# Side-chain recognition between a minibinder and a DUF551 protein

The target was a DUF551 domain-containing protein from Bacteroidales.

Target sequence: MKQTIKEAAREAIHKHYNCNGTYPCSEREYCEHCNGHNTAFDCCECGADEFKEGFIAGANWHINSVWHKTKDEVPQAHGEYENEHYPQIPCLVYGKLSTGTGYGVRYWNVTEQCWDDEECDDYECSKDAIEEWAYLDDLILTE

Starting binder sequence: SESSEEDIEKQIAIIRLLVELLEKQAKRNPERTAPRLESLIEIIKQLLAVVEASGNEEAAEILTELLKAAEELYEEVVAEIEAEKNN

All structures and binding outcomes described here came from computational prediction rather than measurement.

## Contacts along the binder's helices

The first variant, D7V with R32W, was predicted to be helpful and became the current lead. In binder helix 1, V7 still lay against target N60 but lacked the aspartate's hydrogen bond. In helix 2, W32 exchanged salt bridges to target E80 and E84 for a hydrogen bond to E80 and contact with L136. An indole can serve polar and nonpolar neighbours at once, although the binder also shifted, and neither substitution could be credited alone.

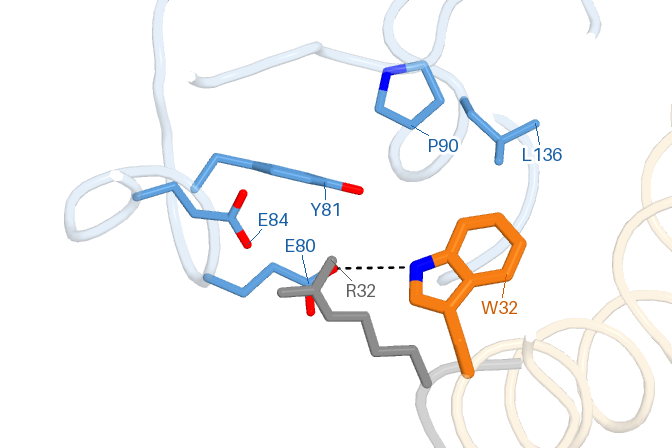
R32W near target E80, Y81, E84, P90 and L136, with the old side chain gray, the new one orange and target residues blue. These views use one predicted model apiece and draw its polar contacts as dashes; some don't hold up in repeat predictions, and the text doesn't count them.

S4K with R28Y, both in helix 1, was predicted to be harmful and was dropped. K4 added a salt bridge to target E53, while Y28 gave up the arginine's bridge to target E119 and found no lasting partner. The new ion pair may not have repaid that loss.

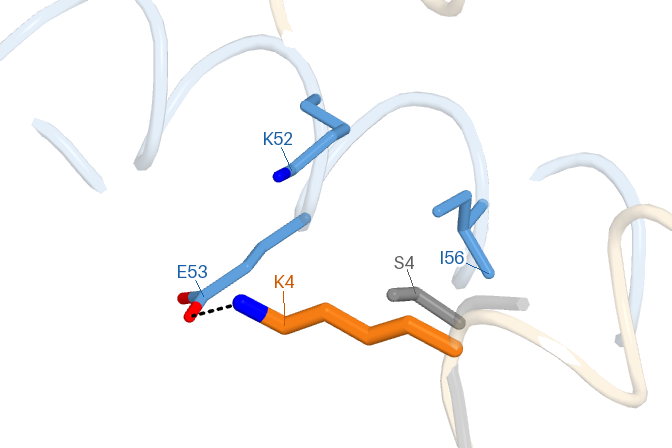
S4K beside target K52, E53 and I56.

Pairing Q11T with L47Y was predicted to be helpful, and both were carried forward. The shorter T11 only grazed target I63, where glutamine had rested. In helix 2, Y47 reached target A59, whereas leucine had made no regular contact. The ring plausibly covered more of the target's helical surface.

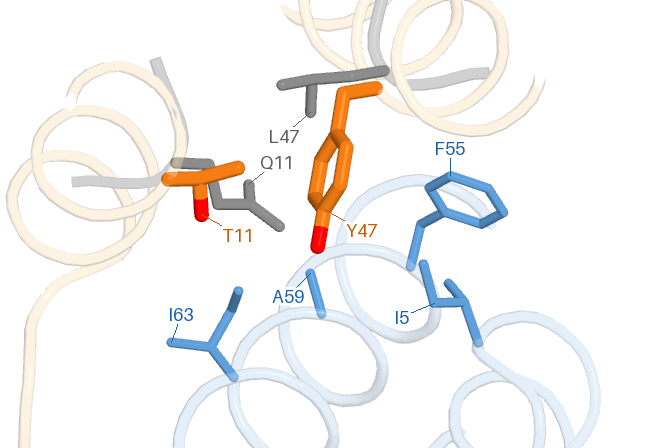
Q11T and L47Y with target I5, F55, A59 and I63.

K10I with L21W, in helix 1, was predicted to be harmless, leaving the current lead in place. I10 traded a hydrogen bond to target N64 for contact with Y103. W21 retained target V105 and L136, added P90 and I140, and hydrogen-bonded to Y107. The binder moved and lost contacts elsewhere, perhaps offsetting these gains.

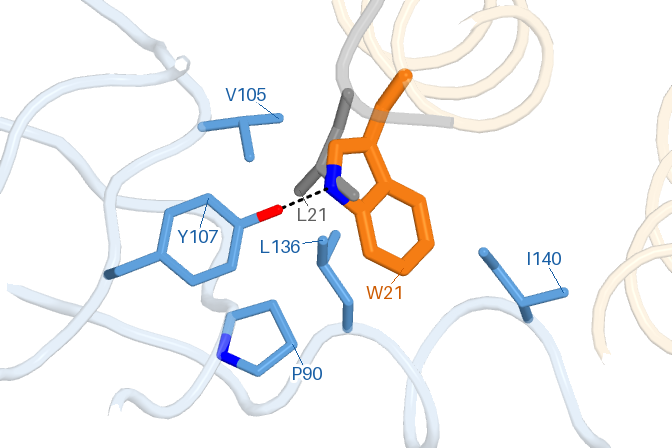
L21W among target P90, V105, Y107, L136 and I140.

## Helix 2 and the preceding loop

The combination of W32F and R36H was predicted to be severely harmful and was discarded. No reliable binding arrangement emerged, so the new contacts were unknown. W32 had hydrogen-bonded to target E80, and R36 had formed salt bridges with E80 and D137. Phenylalanine lacks the hydrogen-bond donor and histidine is short and mostly neutral, so this acidic patch may have been left poorly paired.

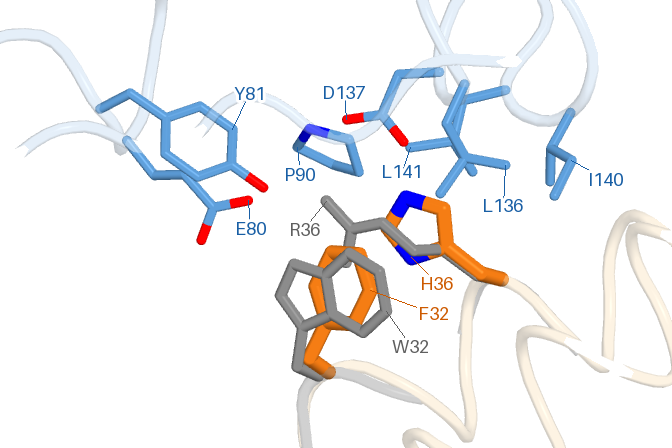
W32F and R36H overlaid on the earlier design's pose, near target E80, Y81, L136, D137 and I140.

N29R with I43M gave a new current lead, as the pair was predicted to be helpful. In the loop, R29 brushed target Y81, where asparagine had lacked a partner. The flexible M43 met target I5 in place of the isoleucine's I140. With other contacts lost nearby, these small changes did not clearly explain the gain.

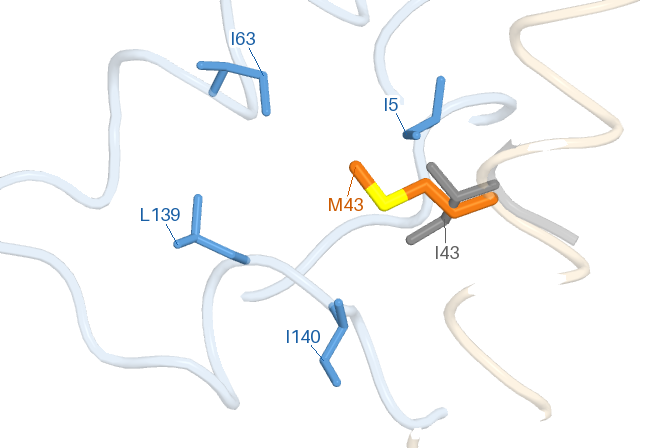
I43M with target I5, I63, L139 and I140.

R36I with V50I was predicted to be very harmful and was not kept. The model could not place this variant with confidence. Isoleucine could not reproduce R36's salt bridges to target E80 and D137, and it added bulk where V50 already met target F55 and I56. Either substitution could have been responsible.

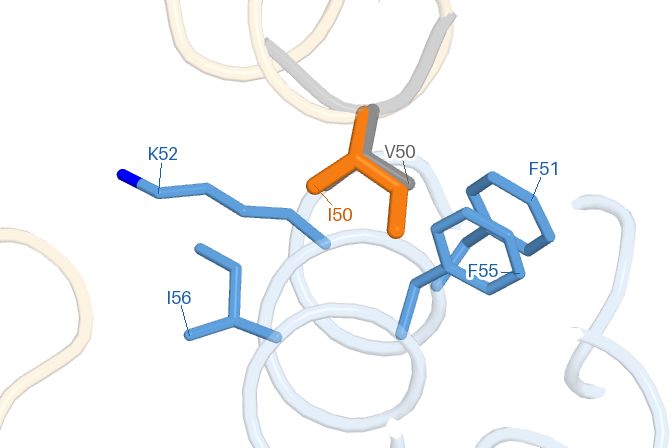
V50I superimposed on the earlier design's pose, beside target F51, K52, F55 and I56.

A variant carrying A13L, S39P and V50G was predicted to be helpful and became the current lead. In helix 1, L13 reached target Y103, which alanine had not. P39 lay at the fringe of the interface, as serine had. G50 gave up valine's packing against target F55 and I56, only skimming F51 and F55. Meanwhile binder V7 gained target A59, I8 gained F55, and K10 hydrogen-bonded to Y103. Proline and glycine usually destabilize helices, but removing bulk at position 50 may have let helix 1 settle closer.

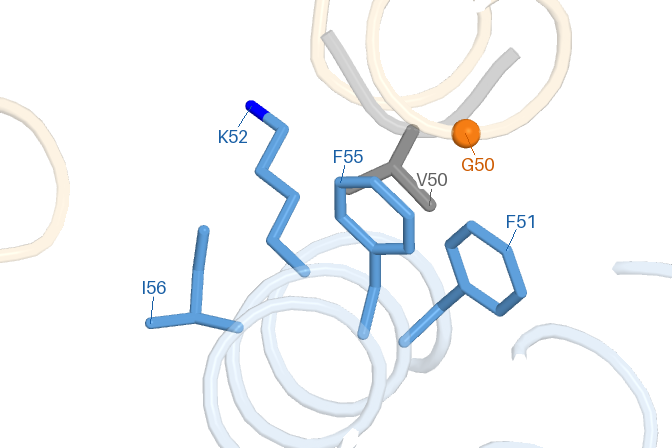
V50G facing target F51, K52, F55 and I56.

W32F together with Q46M was predicted to be harmless and was not adopted. F32 lost the indole's hydrogen bonds to target E80 and Y81 but stayed against E80 and L136. M46 leaned on target I5 and L141, where glutamine had made only glancing contacts. This tolerance cast suspicion on R36H in the earlier W32F variant, although the backgrounds differed.

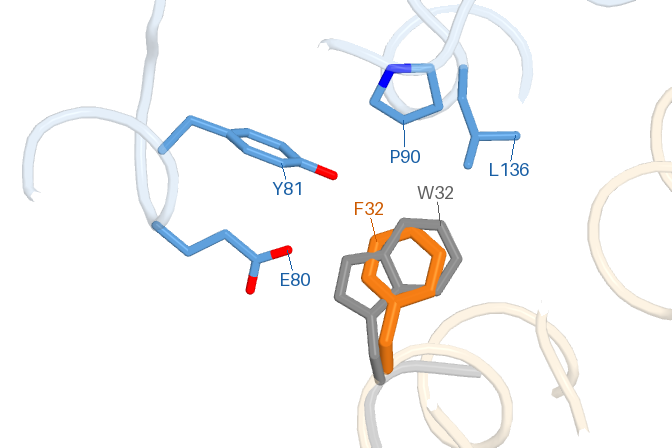
W32F beside target E80, Y81, P90 and L136.

Q46M with A53R was also predicted to be harmless, so the current lead stood. M46 again met target I5. R53 kept the alanine's contact with target F51 and hydrogen-bonded to the backbone of E45. Such peripheral bonds compete with water, which may explain the lack of benefit.

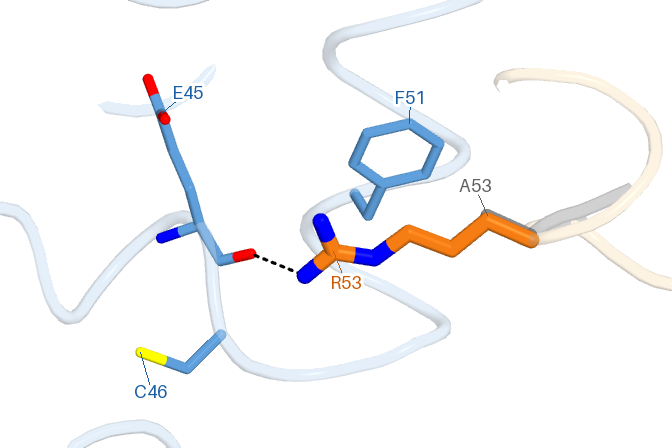
A53R near target E45, C46 and F51.

## The nonpolar face and its margins

In helix 1, L18I with L22F was predicted to be harmless and was set aside. I18 kept target L92 but exchanged L139 and I140 for L136. F22 covered target L136 and I140, where leucine had been disengaged. Much the same hydrophobic surface appeared to be shared out differently.

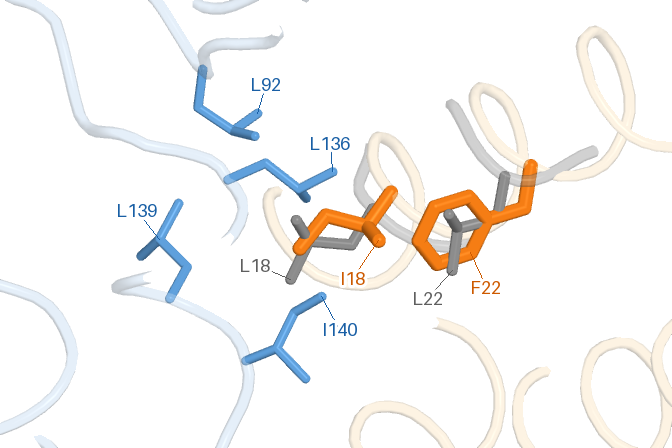
L18I and L22F against target L92, L136, L139 and I140.

L21F with A53R did not displace the current lead, being predicted to be harmless. F21 added target P90, Y107 and E118 to the leucine's V105 and L136, while R53 remained against target F51. Binder L17 and L18 lost contacts, suggesting that a ring at position 21 gained surface at its neighbours' expense.

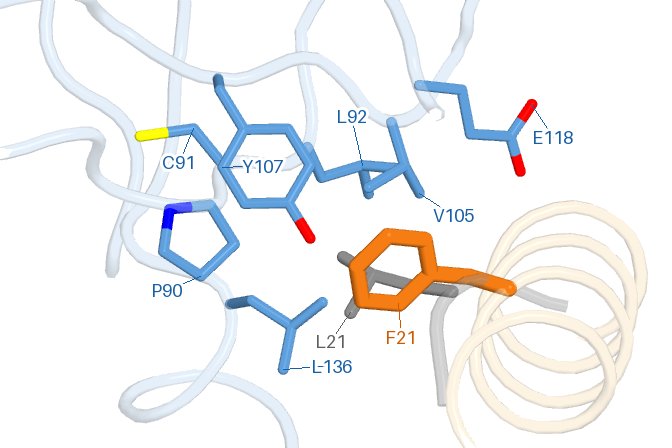
L21F among target P90, L92, V105, Y107, E118 and L136.

S4F with L40Q was predicted to be strongly harmful and was rejected. F4 lost the serine's contact with target I56. In helix 2, Q40 remained marginal near target I140, as leucine had been. The binder shifted, pulling its V7 and I8 away from the target's helical face. A polar residue at position 40 may have disturbed the binder's own core, or the ring may have fitted poorly.

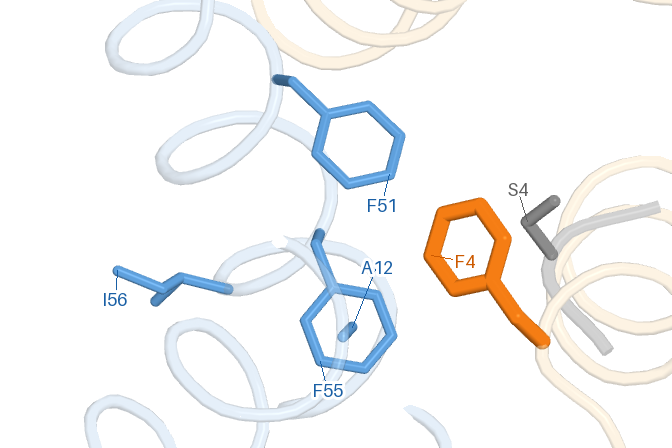
S4F near target A12, F51, F55 and I56.

R29S with Y47V was predicted to be harmless and was not retained. S29 abandoned the arginine's faint contacts with target E80 and Y81. Y47 had by now spanned target I5, F55, A59 and H62, hydrogen-bonding to the last, whereas V47 scarcely reached A59. Binder R28 gained a salt bridge to target D121, but the contacts did not readily explain why so large a loss was tolerated.

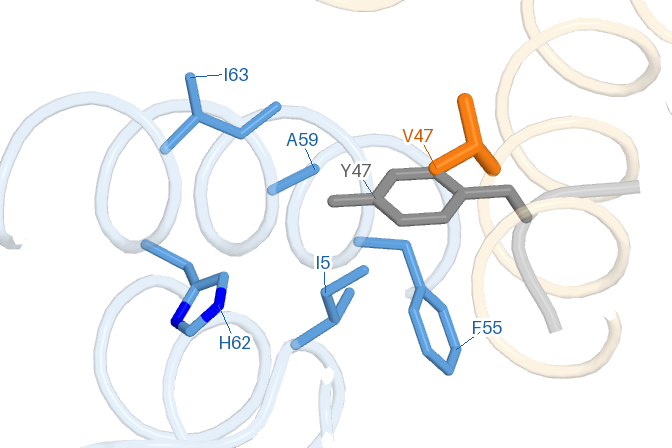
Y47V with target I5, F55, A59, H62 and I63.

Combining S4L, E52I and A53R was predicted to be harmless, and the current lead was unchanged. L4 touched target I56 more lightly than serine had, and binder position 52 stayed out of contact. R53 moved from target F51 to K52, bonding through the backbone. The binder shifted and its V7 and I8 lost the same contacts as with S4F and L40Q, so those losses alone probably did not explain that earlier setback.

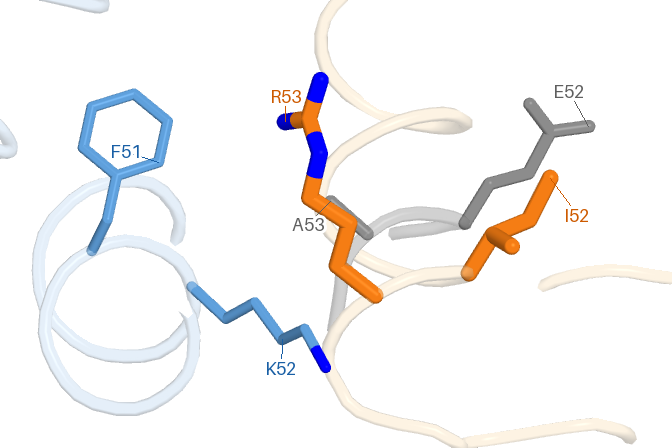
E52I and A53R beside target F51 and K52.

## The polar rim

R36Y with S54N, in helix 2, was predicted to be harmless and was not taken forward. Y36 replaced the salt bridges to target E80 and D137 with a hydrogen bond to D137 and contact with L136, I140 and T142. N54 stayed against target K52 but lost a backbone hydrogen bond. Positive charge at position 36 therefore seemed dispensable, perhaps because tyrosine, unlike histidine or isoleucine, combines long reach with a polar tip.

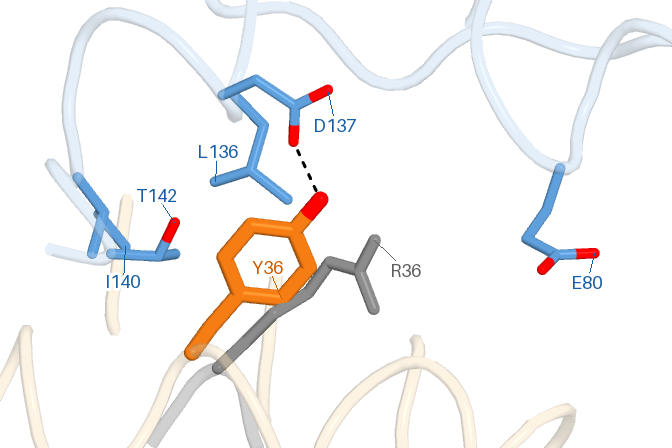
R36Y among target E80, L136, D137, I140 and T142.

In helix 1, Q25H with R28H was predicted to be harmless and was not kept. H25 preserved the glutamine's hydrogen bond to target Y107 and added ring contact. H28 lost the arginine's hold on target E119 and C120, which was by then tenuous and perhaps cheap to give up.

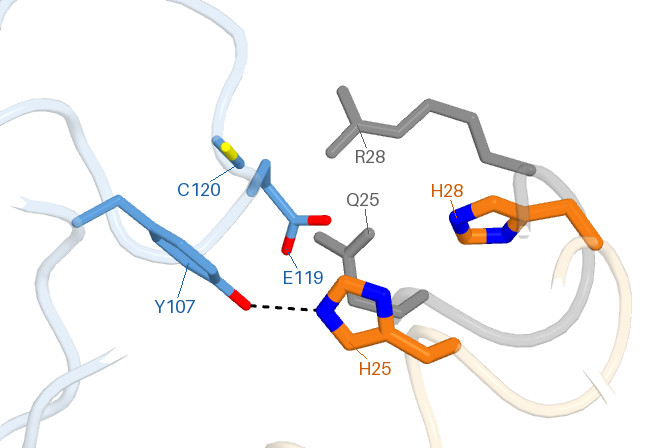
Q25H and R28H near target Y107, E119 and C120.

## What the target favors

The best design was the one reached with A13L, S39P and V50G, and it also carried D7V, Q11T, N29R, R32W, I43M and L47Y. It was predicted to be far better than the start, with a confidently modelled interface.

Final binder sequence: SESSEEVIEKTILIIRLLVELLEKQAKRRPEWTAPRLEPLIEMIKQYLAGVEASGNEEAAEILTELLKAAEELYEEVVAEIEAEKNN

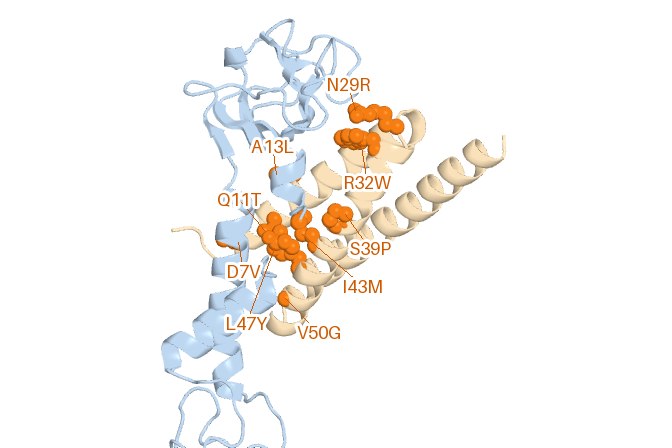
The final complex, with the target pale blue, the binder pale orange and side chains that differ from the start as orange spheres.

The predictions favored a nonpolar face on binder helix 1. V7 and I8 covered the target helix around F55 and I56, while L13, I14, L17, L18 and L21 covered target L92, Y103, V105, L136 and their neighbours. Rings at positions 21 and 22 brought no net gain. Around this face, binder K10, K24 and Q25 supplied polar partners for target N64, E118/E119 and Y107.

On helix 2, the predictions favored an aromatic residue at position 32, between target E80 and L136, and a long hydrogen-bond donor, arginine or tyrosine, at position 36 facing D137. M43 and Y47 met target H62, although the tyrosine appeared replaceable, and glycine suited position 50 in this design.

Histidine or isoleucine at binder position 36, extra bulk at 50, and the pairs S4F/L40Q and S4K/R28Y are best avoided. Each was tested only in combination, so these cautions remain inferences from predicted outcomes.